# Redesigning a nanobody against plastocyanin

The target is plastocyanin from an unclassified Candidatus Nitrotoga.

Target sequence: MGLAAISMTVSAAPNEASGEYHATRKPITVTIDAFQFQPDKIRIKRGQSVIFINKDEVPHTVTPDKNAHFVPSGIIKGGEQHEVLFDSAGVQNYSCDFHPSMRGRVIVK

Starting nanobody, numbered sequentially along the chain: DVQLVESGGGLVQPGGSLRLSCAASESIFSGNIMAWYRQGPGEQRELVAVILPNGKPLYADSVKGRFTISRDNAKNMVYLLMSNLRPEDTAVYYCNRFEGSPWGQGTQVTVSS

In silico complex, binder last:
Amino acid sequence: MGLAAISMTVSAAPNEASGEYHATRKPITVTIDAFQFQPDKIRIKRGQSVIFINKDEVPHTVTPDKNAHFVPSGIIKGGEQHEVLFDSAGVQNYSCDFHPSMRGRVIVK
Amino acid sequence: DVQLVESGGGLVQPGGSLRLSCAASESIFSGNIMAWYRQGPGEQRELVAVILPNGKPLYADSVKGRFTISRDNAKNMVYLLMSNLRPEDTAVYYCNRFEGSPWGQGTQVTVSS
């Protein structure tokens, strides 16, 4: 029964959470829209995940640049989303393999 | 005038394997990201895998760990090794440059008991 805190079908409307579970951090989201990562720069704690939501019709990737260390998303088809774990501290620059000018940054503490 | 020729499809039991081949013209292949797509009955054509000119493969989530895309730049060939096939993999498989046209005839893959 524990999806209430995880189910961020999050209409943005604030809702009461079930109070009987030990809550984890809210997932952070990045929207991919118009060939841009939005926001294209975020700050997170080590071990947090980011959900990349592809609102474009075409596929994209979240691919680490050469000094970044995280498991790439692979193909995120249009209309789909993918969770990426950032477990290495430091600046994690990334780009799309299909559209190299699409860049983003995750600062992991 | 034939620019894309897919081959290697067939009838296979669940859990089986097939290797698809794609012969592409130089104009479609050289320097381009190449891709395999598939279209199941009543469905839209969907991206399955791509391979960058340097040989880096990328996969849709539905086939990760089961399919392997590769390319031979000297021969303008693209391959798709499909393992642990499931009935859901039944489709006509097409290759092309990423987001390109026109299309070949495709090769039918049928996974059934």

Every structure and binding effect here is a computational prediction, not an experimental measurement.

## Val50 and the CDR3 pair

Does Val50→Ile, in the binder's CDR2, strengthen the hold on the target?

Prediction: No, binding gets much weaker. In the starting design, our incumbent, Val50 packs against the target's Ile75 and Phe98. Isoleucine adds just one carbon, yet the mutant has no reliable docked position, suggesting little spare room here.

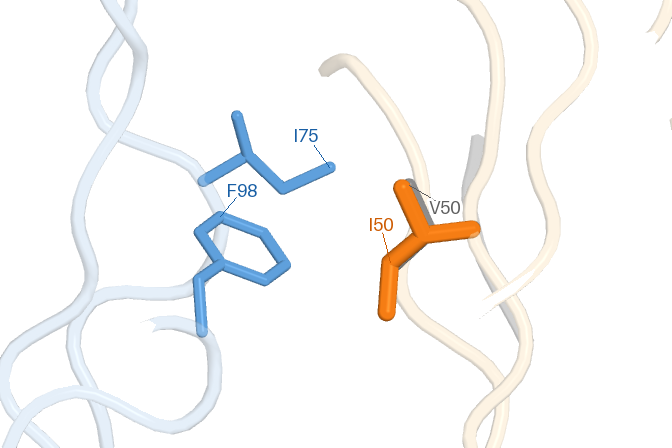
Val50→Ile beside the target's Ile75 and Phe98, with the old side chain in gray, the new one in orange and target residues in blue. In every panel, a dashed line is a polar contact in that particular model; some don't hold up in repeat predictions, and the text doesn't count them.

Would Val50→Trp hurt how the binder sticks?

Prediction: Yes, badly. A large double ring replaces the compact valine, and no convincing complex forms. Both replacements are hydrophobic, so size is the likely problem. Val50 stays.

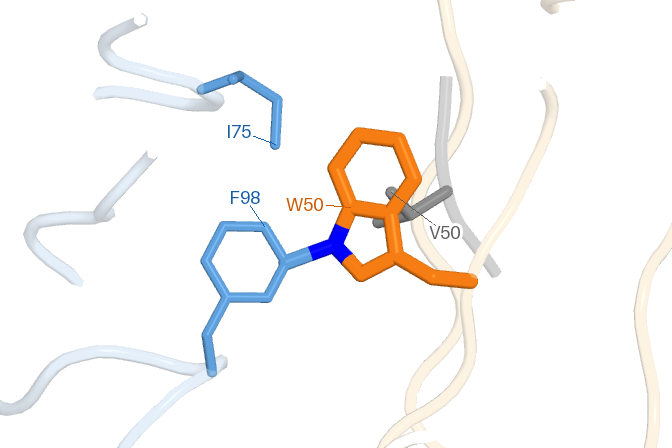
Val50→Trp with the target's Ile75 and Phe98.

Do Phe98→Leu and Glu99→Asp, together in the binder's CDR3, favour or disfavour binding?

Prediction: They favour it. Leu98 keeps the old ring's contacts with the target's Pro59 and Phe98, and Asp99 still rests against target Val58. Nearby, binder Leu52 gains contact with target Phe98, while binder Leu58 loses it along with target Asp97. A hydrogen bond from binder Asp61 to target His82 also disappears.

The smaller side chains may let the binder settle differently, but neither change can take the credit alone. This mutant becomes the incumbent.

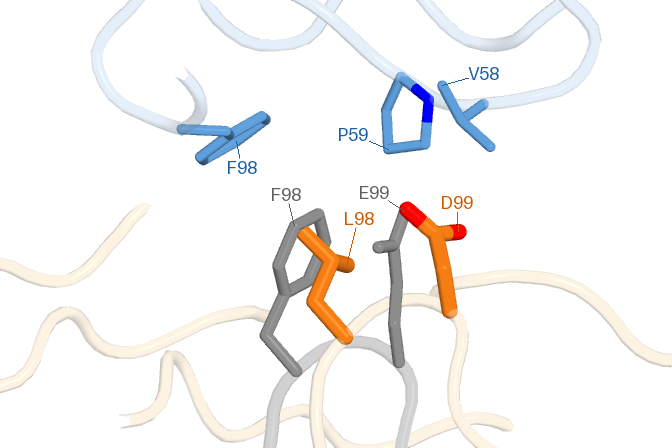
Phe98→Leu and Glu99→Asp with the target's Val58, Pro59 and Phe98.

## Along CDR2

Is Leu58→Phe in the binder a good idea or a bad one?

Prediction: A good one, as affinity rises. The incumbent's Leu58 reaches only target Ile75. Phenylalanine keeps that contact and extends to the target's Thr61, Asp97 and Phe98. Its broad, flat ring probably covers surface that leucine leaves open. Phe58 joins the incumbent.

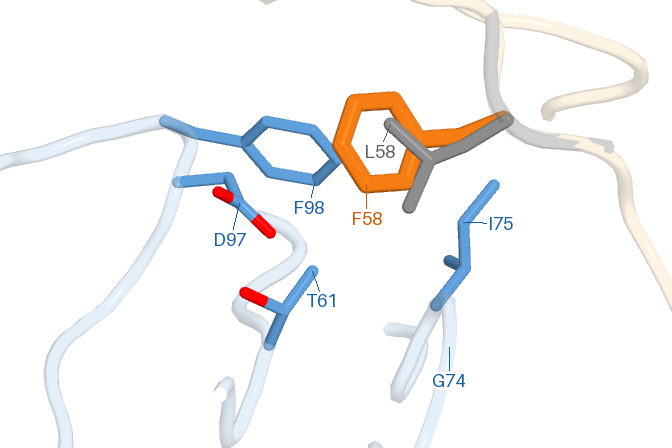
Leu58→Phe among the target's Thr61, Gly74, Ile75, Asp97 and Phe98.

Does the binder change Lys56→Asn tighten its grip?

Prediction: No, binding stays roughly where it was. Lys56 forms a salt bridge with target Asp97, whereas the shorter, neutral asparagine makes no lasting contact. The bridge seems to be worth little, perhaps because water competes for both charges. The incumbent keeps Lys56.

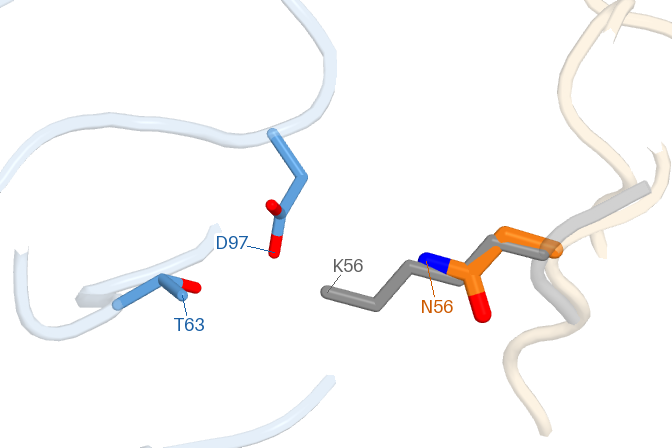
Lys56→Asn near the target's Thr63 and Asp97.

Would the binder suffer from Phe58→Trp combined with Tyr59→Trp?

Prediction: Yes, binding falls sharply. In the incumbent, Phe58 is well packed and Tyr59 only grazes target Ile75. With tryptophan at both positions, the binder finds no dependable fit. Crowding at 58 is plausible, though either change could be responsible, and neither is kept.

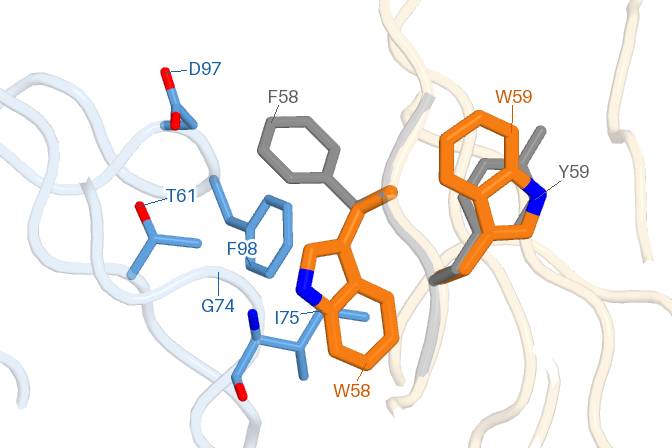
Phe58→Trp and Tyr59→Trp laid onto the incumbent's pose, with the target's Thr61, Gly74, Ile75, Asp97 and Phe98.

Does Phe58→Gly work for or against binding?

Prediction: Strongly against. Glycine removes the binder ring that covers the target's Thr61, Ile75, Asp97 and Phe98, and the docking becomes uncertain. Lost packing is the simplest explanation, though a more flexible backbone may contribute. Phe58 remains.

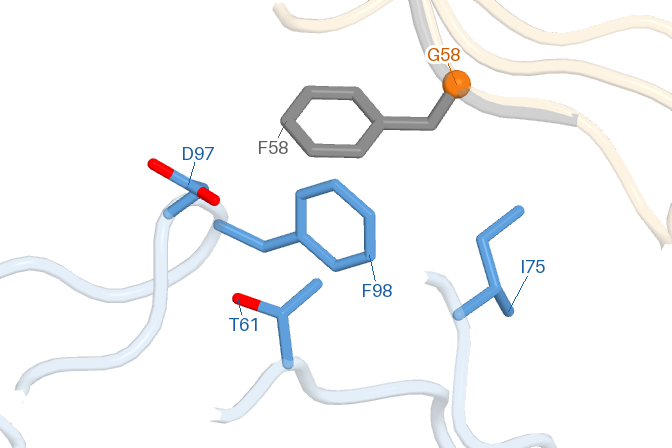
Phe58→Gly laid onto the incumbent's pose, with the target's Thr61, Ile75, Asp97 and Phe98.

## Binder position 99 and the CDR2 flanks

Good idea or bad idea: Asp99→Glu in the binder?

Prediction: Good idea, with affinity going up. Both acids lie against target Val58, but glutamate also forms a hydrogen bond with target His99. Its extra carbon apparently brings the carboxylate within reach.

This restores the starting residue, now with a bond it lacked in the starting design. It also hints that the earlier paired gain owed more to Leu98 than to Asp99. The incumbent now carries Phe58, Leu98 and Glu99.

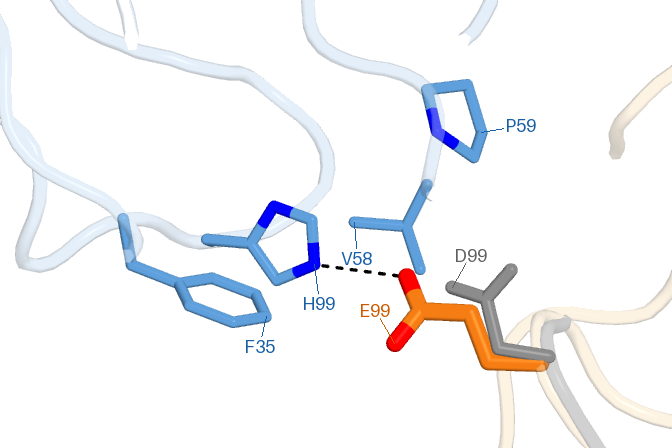
Asp99→Glu with the target's Phe35, Val58, Pro59 and His99.

Does Glu99→Met give the binder a firmer hold?

Prediction: No, a far weaker one. Methionine is similarly long and could in principle lie against target Val58, but it has no carboxylate to offer target His99. No trustworthy complex emerges, which suggests that length alone is insufficient. Glu99 stays.

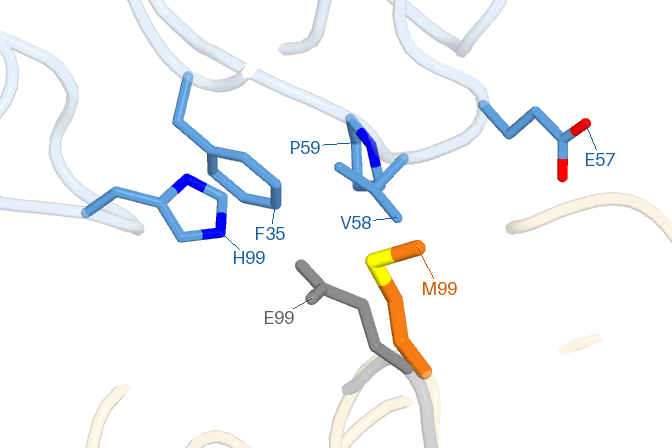
Glu99→Met laid onto the incumbent's pose, with the target's Phe35, Glu57, Val58, Pro59 and His99.

Would Tyr59→Phe in the binder's CDR2 hurt binding?

Prediction: No, it likely has no real effect. Either ring merely brushes target Ile75, so the tyrosine's hydroxyl appears to add little. The incumbent retains Tyr59.

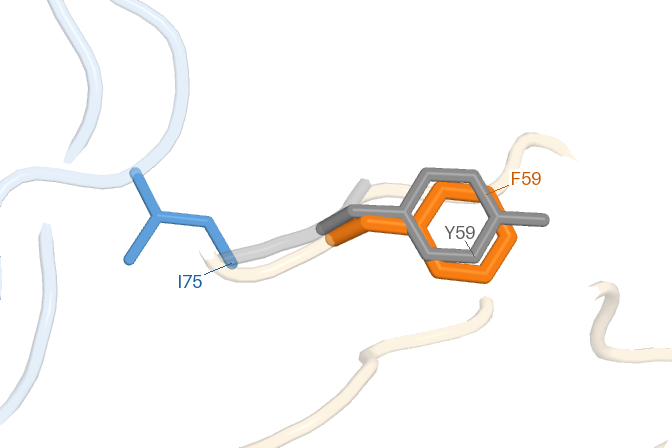
Tyr59→Phe beside the target's Ile75.

Do the binder changes Lys56→Asn and Glu99→His together favour or disfavour binding?

Prediction: They disfavour it heavily. The pair removes the lysine that bridges to target Asp97 and the acid that bonds to target His99, and the binder's placement becomes unreliable. Since Lys56→Asn alone was about neutral in an earlier incumbent, suspicion falls on the histidine, which lacks glutamate's negative charge and flexibility. Both changes are dropped.

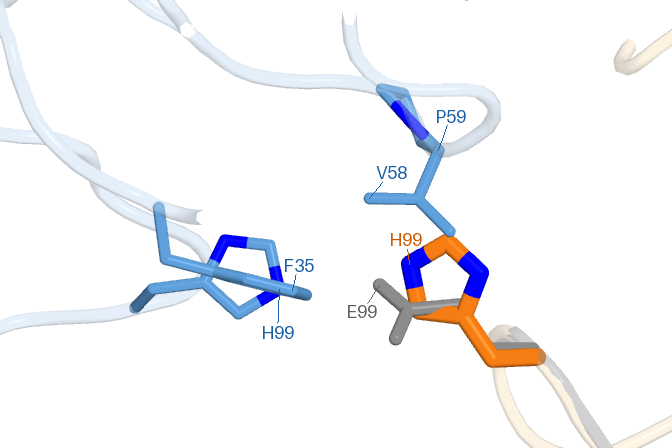
Glu99→His laid onto the incumbent's pose, with the target's Phe35, Val58, Pro59 and His99.

Is Glu99→Leu a good move or a bad one for the binder?

Prediction: A bad one, as binding drops steeply. Leucine might seem a natural partner for target Val58, but it cannot hydrogen bond to target His99, and the mutant fails to dock convincingly. The tolerated residues here, aspartate and glutamate, are both acids, so charge may matter beyond that particular bond. The incumbent stands.

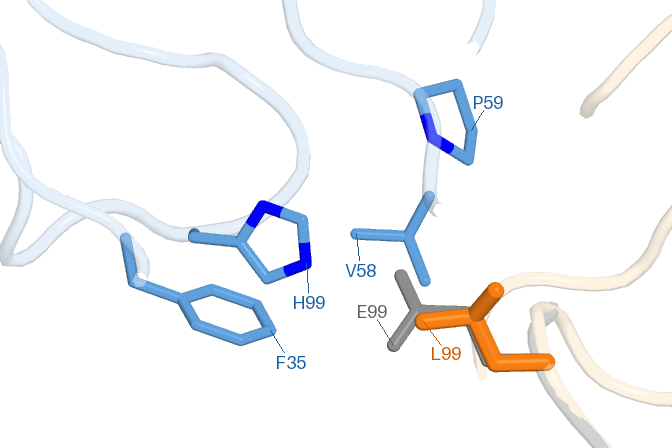
Glu99→Leu laid onto the incumbent's pose, with the target's Phe35, Val58, Pro59 and His99.

## Around the target's Phe98

Does Phe58→Gln strengthen the binder's attachment?

Prediction: No, it weakens it greatly. Glutamine still touches target Thr61 and makes a hydrogen bond to target Asp97, but it gives up the ring's packing against target Ile75 and Phe98.

The rest of the interface shifts too. Binder Leu52 meets target Asp97, binder Tyr59 forms a backbone hydrogen bond with target Ile75, and binder Asp61 bonds to target His82. Meanwhile, CDR3 loses Leu98's contact with target Pro59 and Glu99's bond to target His99. The new polar contacts apparently cannot repay these losses, so Phe58 stays.

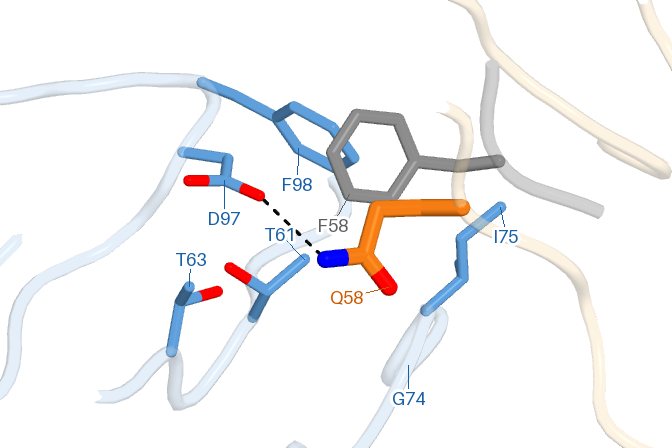
Phe58→Gln among the target's Thr61, Thr63, Gly74, Ile75, Asp97 and Phe98.

Would Leu52→His, in the binder's CDR2, damage binding?

Prediction: Yes, severely. Leu52 presents a nonpolar side chain to target Phe98. Histidine substitutes a rigid, polar ring, and the complex is no longer well defined. Shape or polarity could be at fault, and the change is discarded.

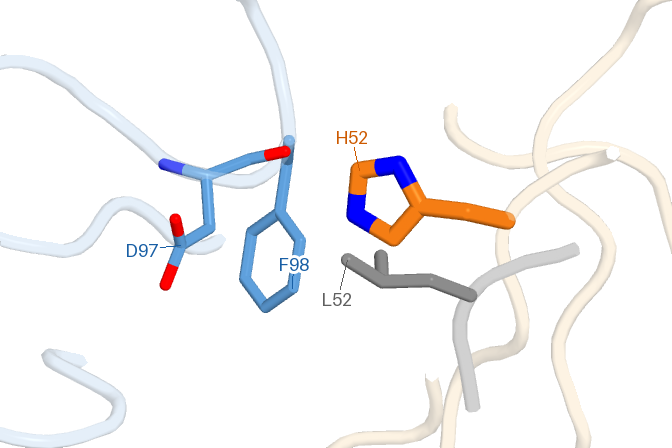
Leu52→His near the target's Asp97 and Phe98.

Does pairing Ile33→Gly in the binder's CDR1 with Phe58→Ile help or hinder binding?

Prediction: It hinders it greatly. Both original side chains press against target Phe98. Glycine removes one, and isoleucine makes the other smaller and branched near the backbone. The mutant has no clear way to sit on the target, probably from lost packing, though the blame cannot be divided. Neither change goes forward.

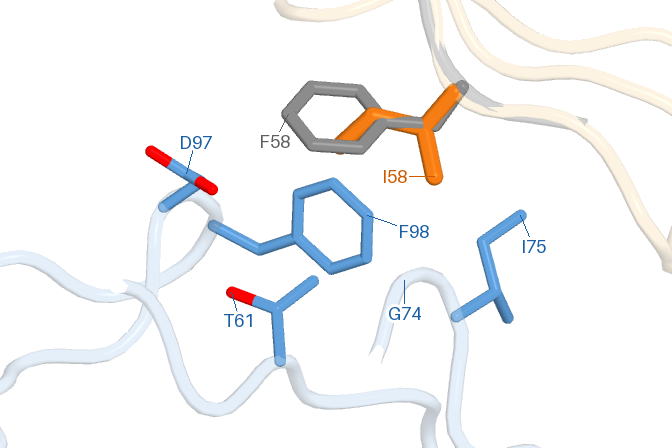
Phe58→Ile laid onto the incumbent's pose, with the target's Thr61, Gly74, Ile75, Asp97 and Phe98.

How about Leu98→Trp in the binder's CDR3: good idea or bad?

Prediction: Bad, with a large drop in affinity. Leu98 fits against the target's Pro59 and Phe98, while tryptophan yields no credible bound arrangement. Phenylalanine made the same contacts in the starting design, so a ring can fit, but this larger one probably exceeds the space. Leu98 remains.

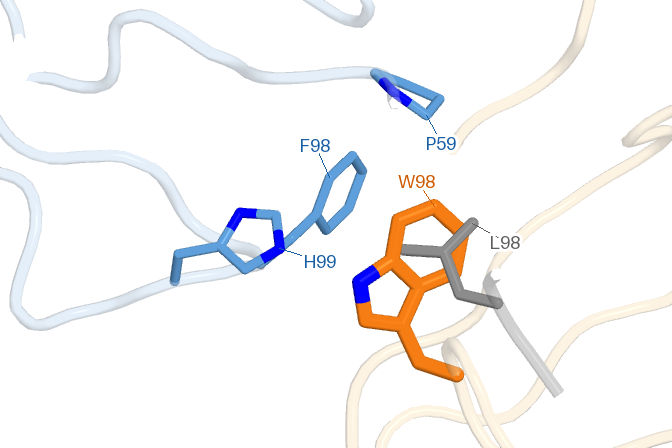
Leu98→Trp with the target's Pro59, Phe98 and His99.

Do Ile33→Leu and Phe58→Arg together improve the binder's hold?

Prediction: No, it becomes far weaker. Leucine reshapes the contact with target Phe98, and arginine puts a charge where the binder's ring covered target Ile75 and Phe98. Although target Asp97 is nearby, no reliable complex forms. Arginine is the likelier cause, given the result with glutamine, but Ile33→Leu is not tested alone. The incumbent is unchanged.

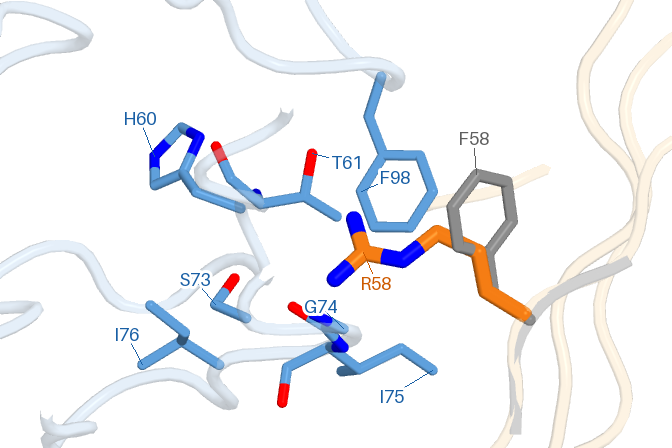
Phe58→Arg laid onto the incumbent's pose, with the target's His60, Thr61, Ser73, Gly74, Ile75, Ile76 and Phe98.

Would Leu52→Phe cost the binder any affinity?

Prediction: Yes, a great deal. A ring might be expected to stack on target Phe98, but replacing the leucine there leaves the docking in doubt. Since nonpolar phenylalanine fails as histidine does, ring shape or bulk is a likelier explanation than polarity alone. Leu52 stays.

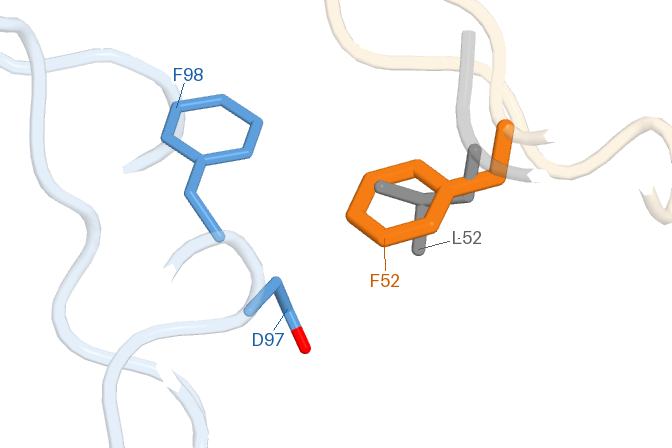
Leu52→Phe near the target's Asp97 and Phe98.

Do Leu52→Trp and Glu99→Ala, both in the binder, favour or disfavour binding?

Prediction: They strongly disfavour it. Tryptophan puts a still larger ring beside target Phe98, while alanine removes the acid that reaches target His99. No convincing fit results. Other mutants give grounds to suspect both changes, and neither is adopted.

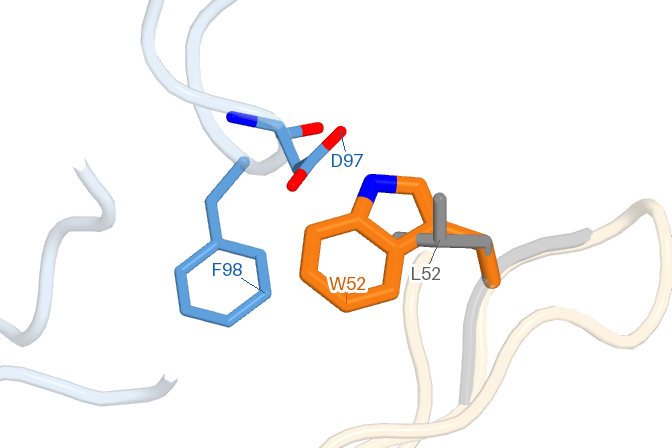
Leu52→Trp laid onto the incumbent's pose, with the target's Asp97 and Phe98.

## What this target wants from a binder

The best design is the incumbent established by Asp99→Glu, which differs from the start only by Leu58→Phe and Phe98→Leu. It is predicted to bind far better than the starting nanobody, with moderate confidence in the modelled interface.

Final sequence: DVQLVESGGGLVQPGGSLRLSCAASESIFSGNIMAWYRQGPGEQRELVAVILPNGKPFYADSVKGRFTISRDNAKNMVYLLMSNLRPEDTAVYYCNRLEGSPWGQGTQVTVSS

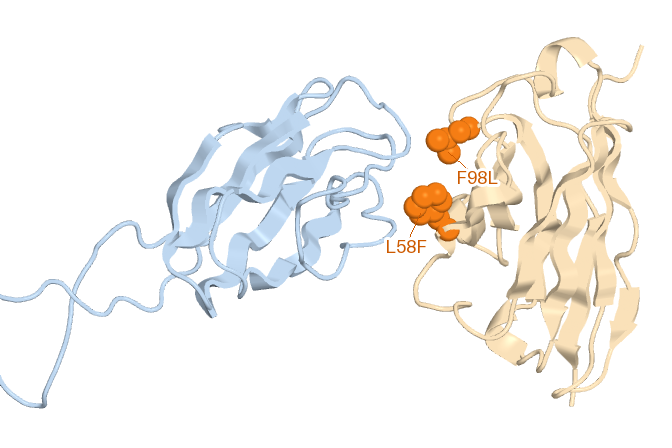
The final complex, with the target in pale blue, the binder in pale orange and the side chains that differ from the start as orange spheres.

The predictions favour a close, nonpolar fit around the target's Phe98, supplied by the binder's Ile33, Val50, Leu52, Phe58 and Leu98. Binder position 58 does best with phenylalanine, whose ring also covers target Thr61, Ile75 and Asp97. The others appear to suit aliphatic side chains: valine at 50 and leucine at 52 and 98. Ile33 is only changed in pairs, so its requirements are less certain.

At binder position 99, the predictions favour an acid, preferably glutamate, which lies against target Val58 and reaches target His99. Binder Lys56 and Tyr59 look more forgiving, accepting asparagine and phenylalanine respectively. In the framework, Glu46 forms a salt bridge with target Lys77, while Leu47 makes a backbone hydrogen bond to that residue and packs against target Pro59 and Ile75. Neither framework residue is varied, so their importance is untested.

The changes to avoid, on these predictions, are extra bulk at binder position 50, rings at 52, tryptophan at 98, a missing or polar side chain at 58, and loss of the acid at 99.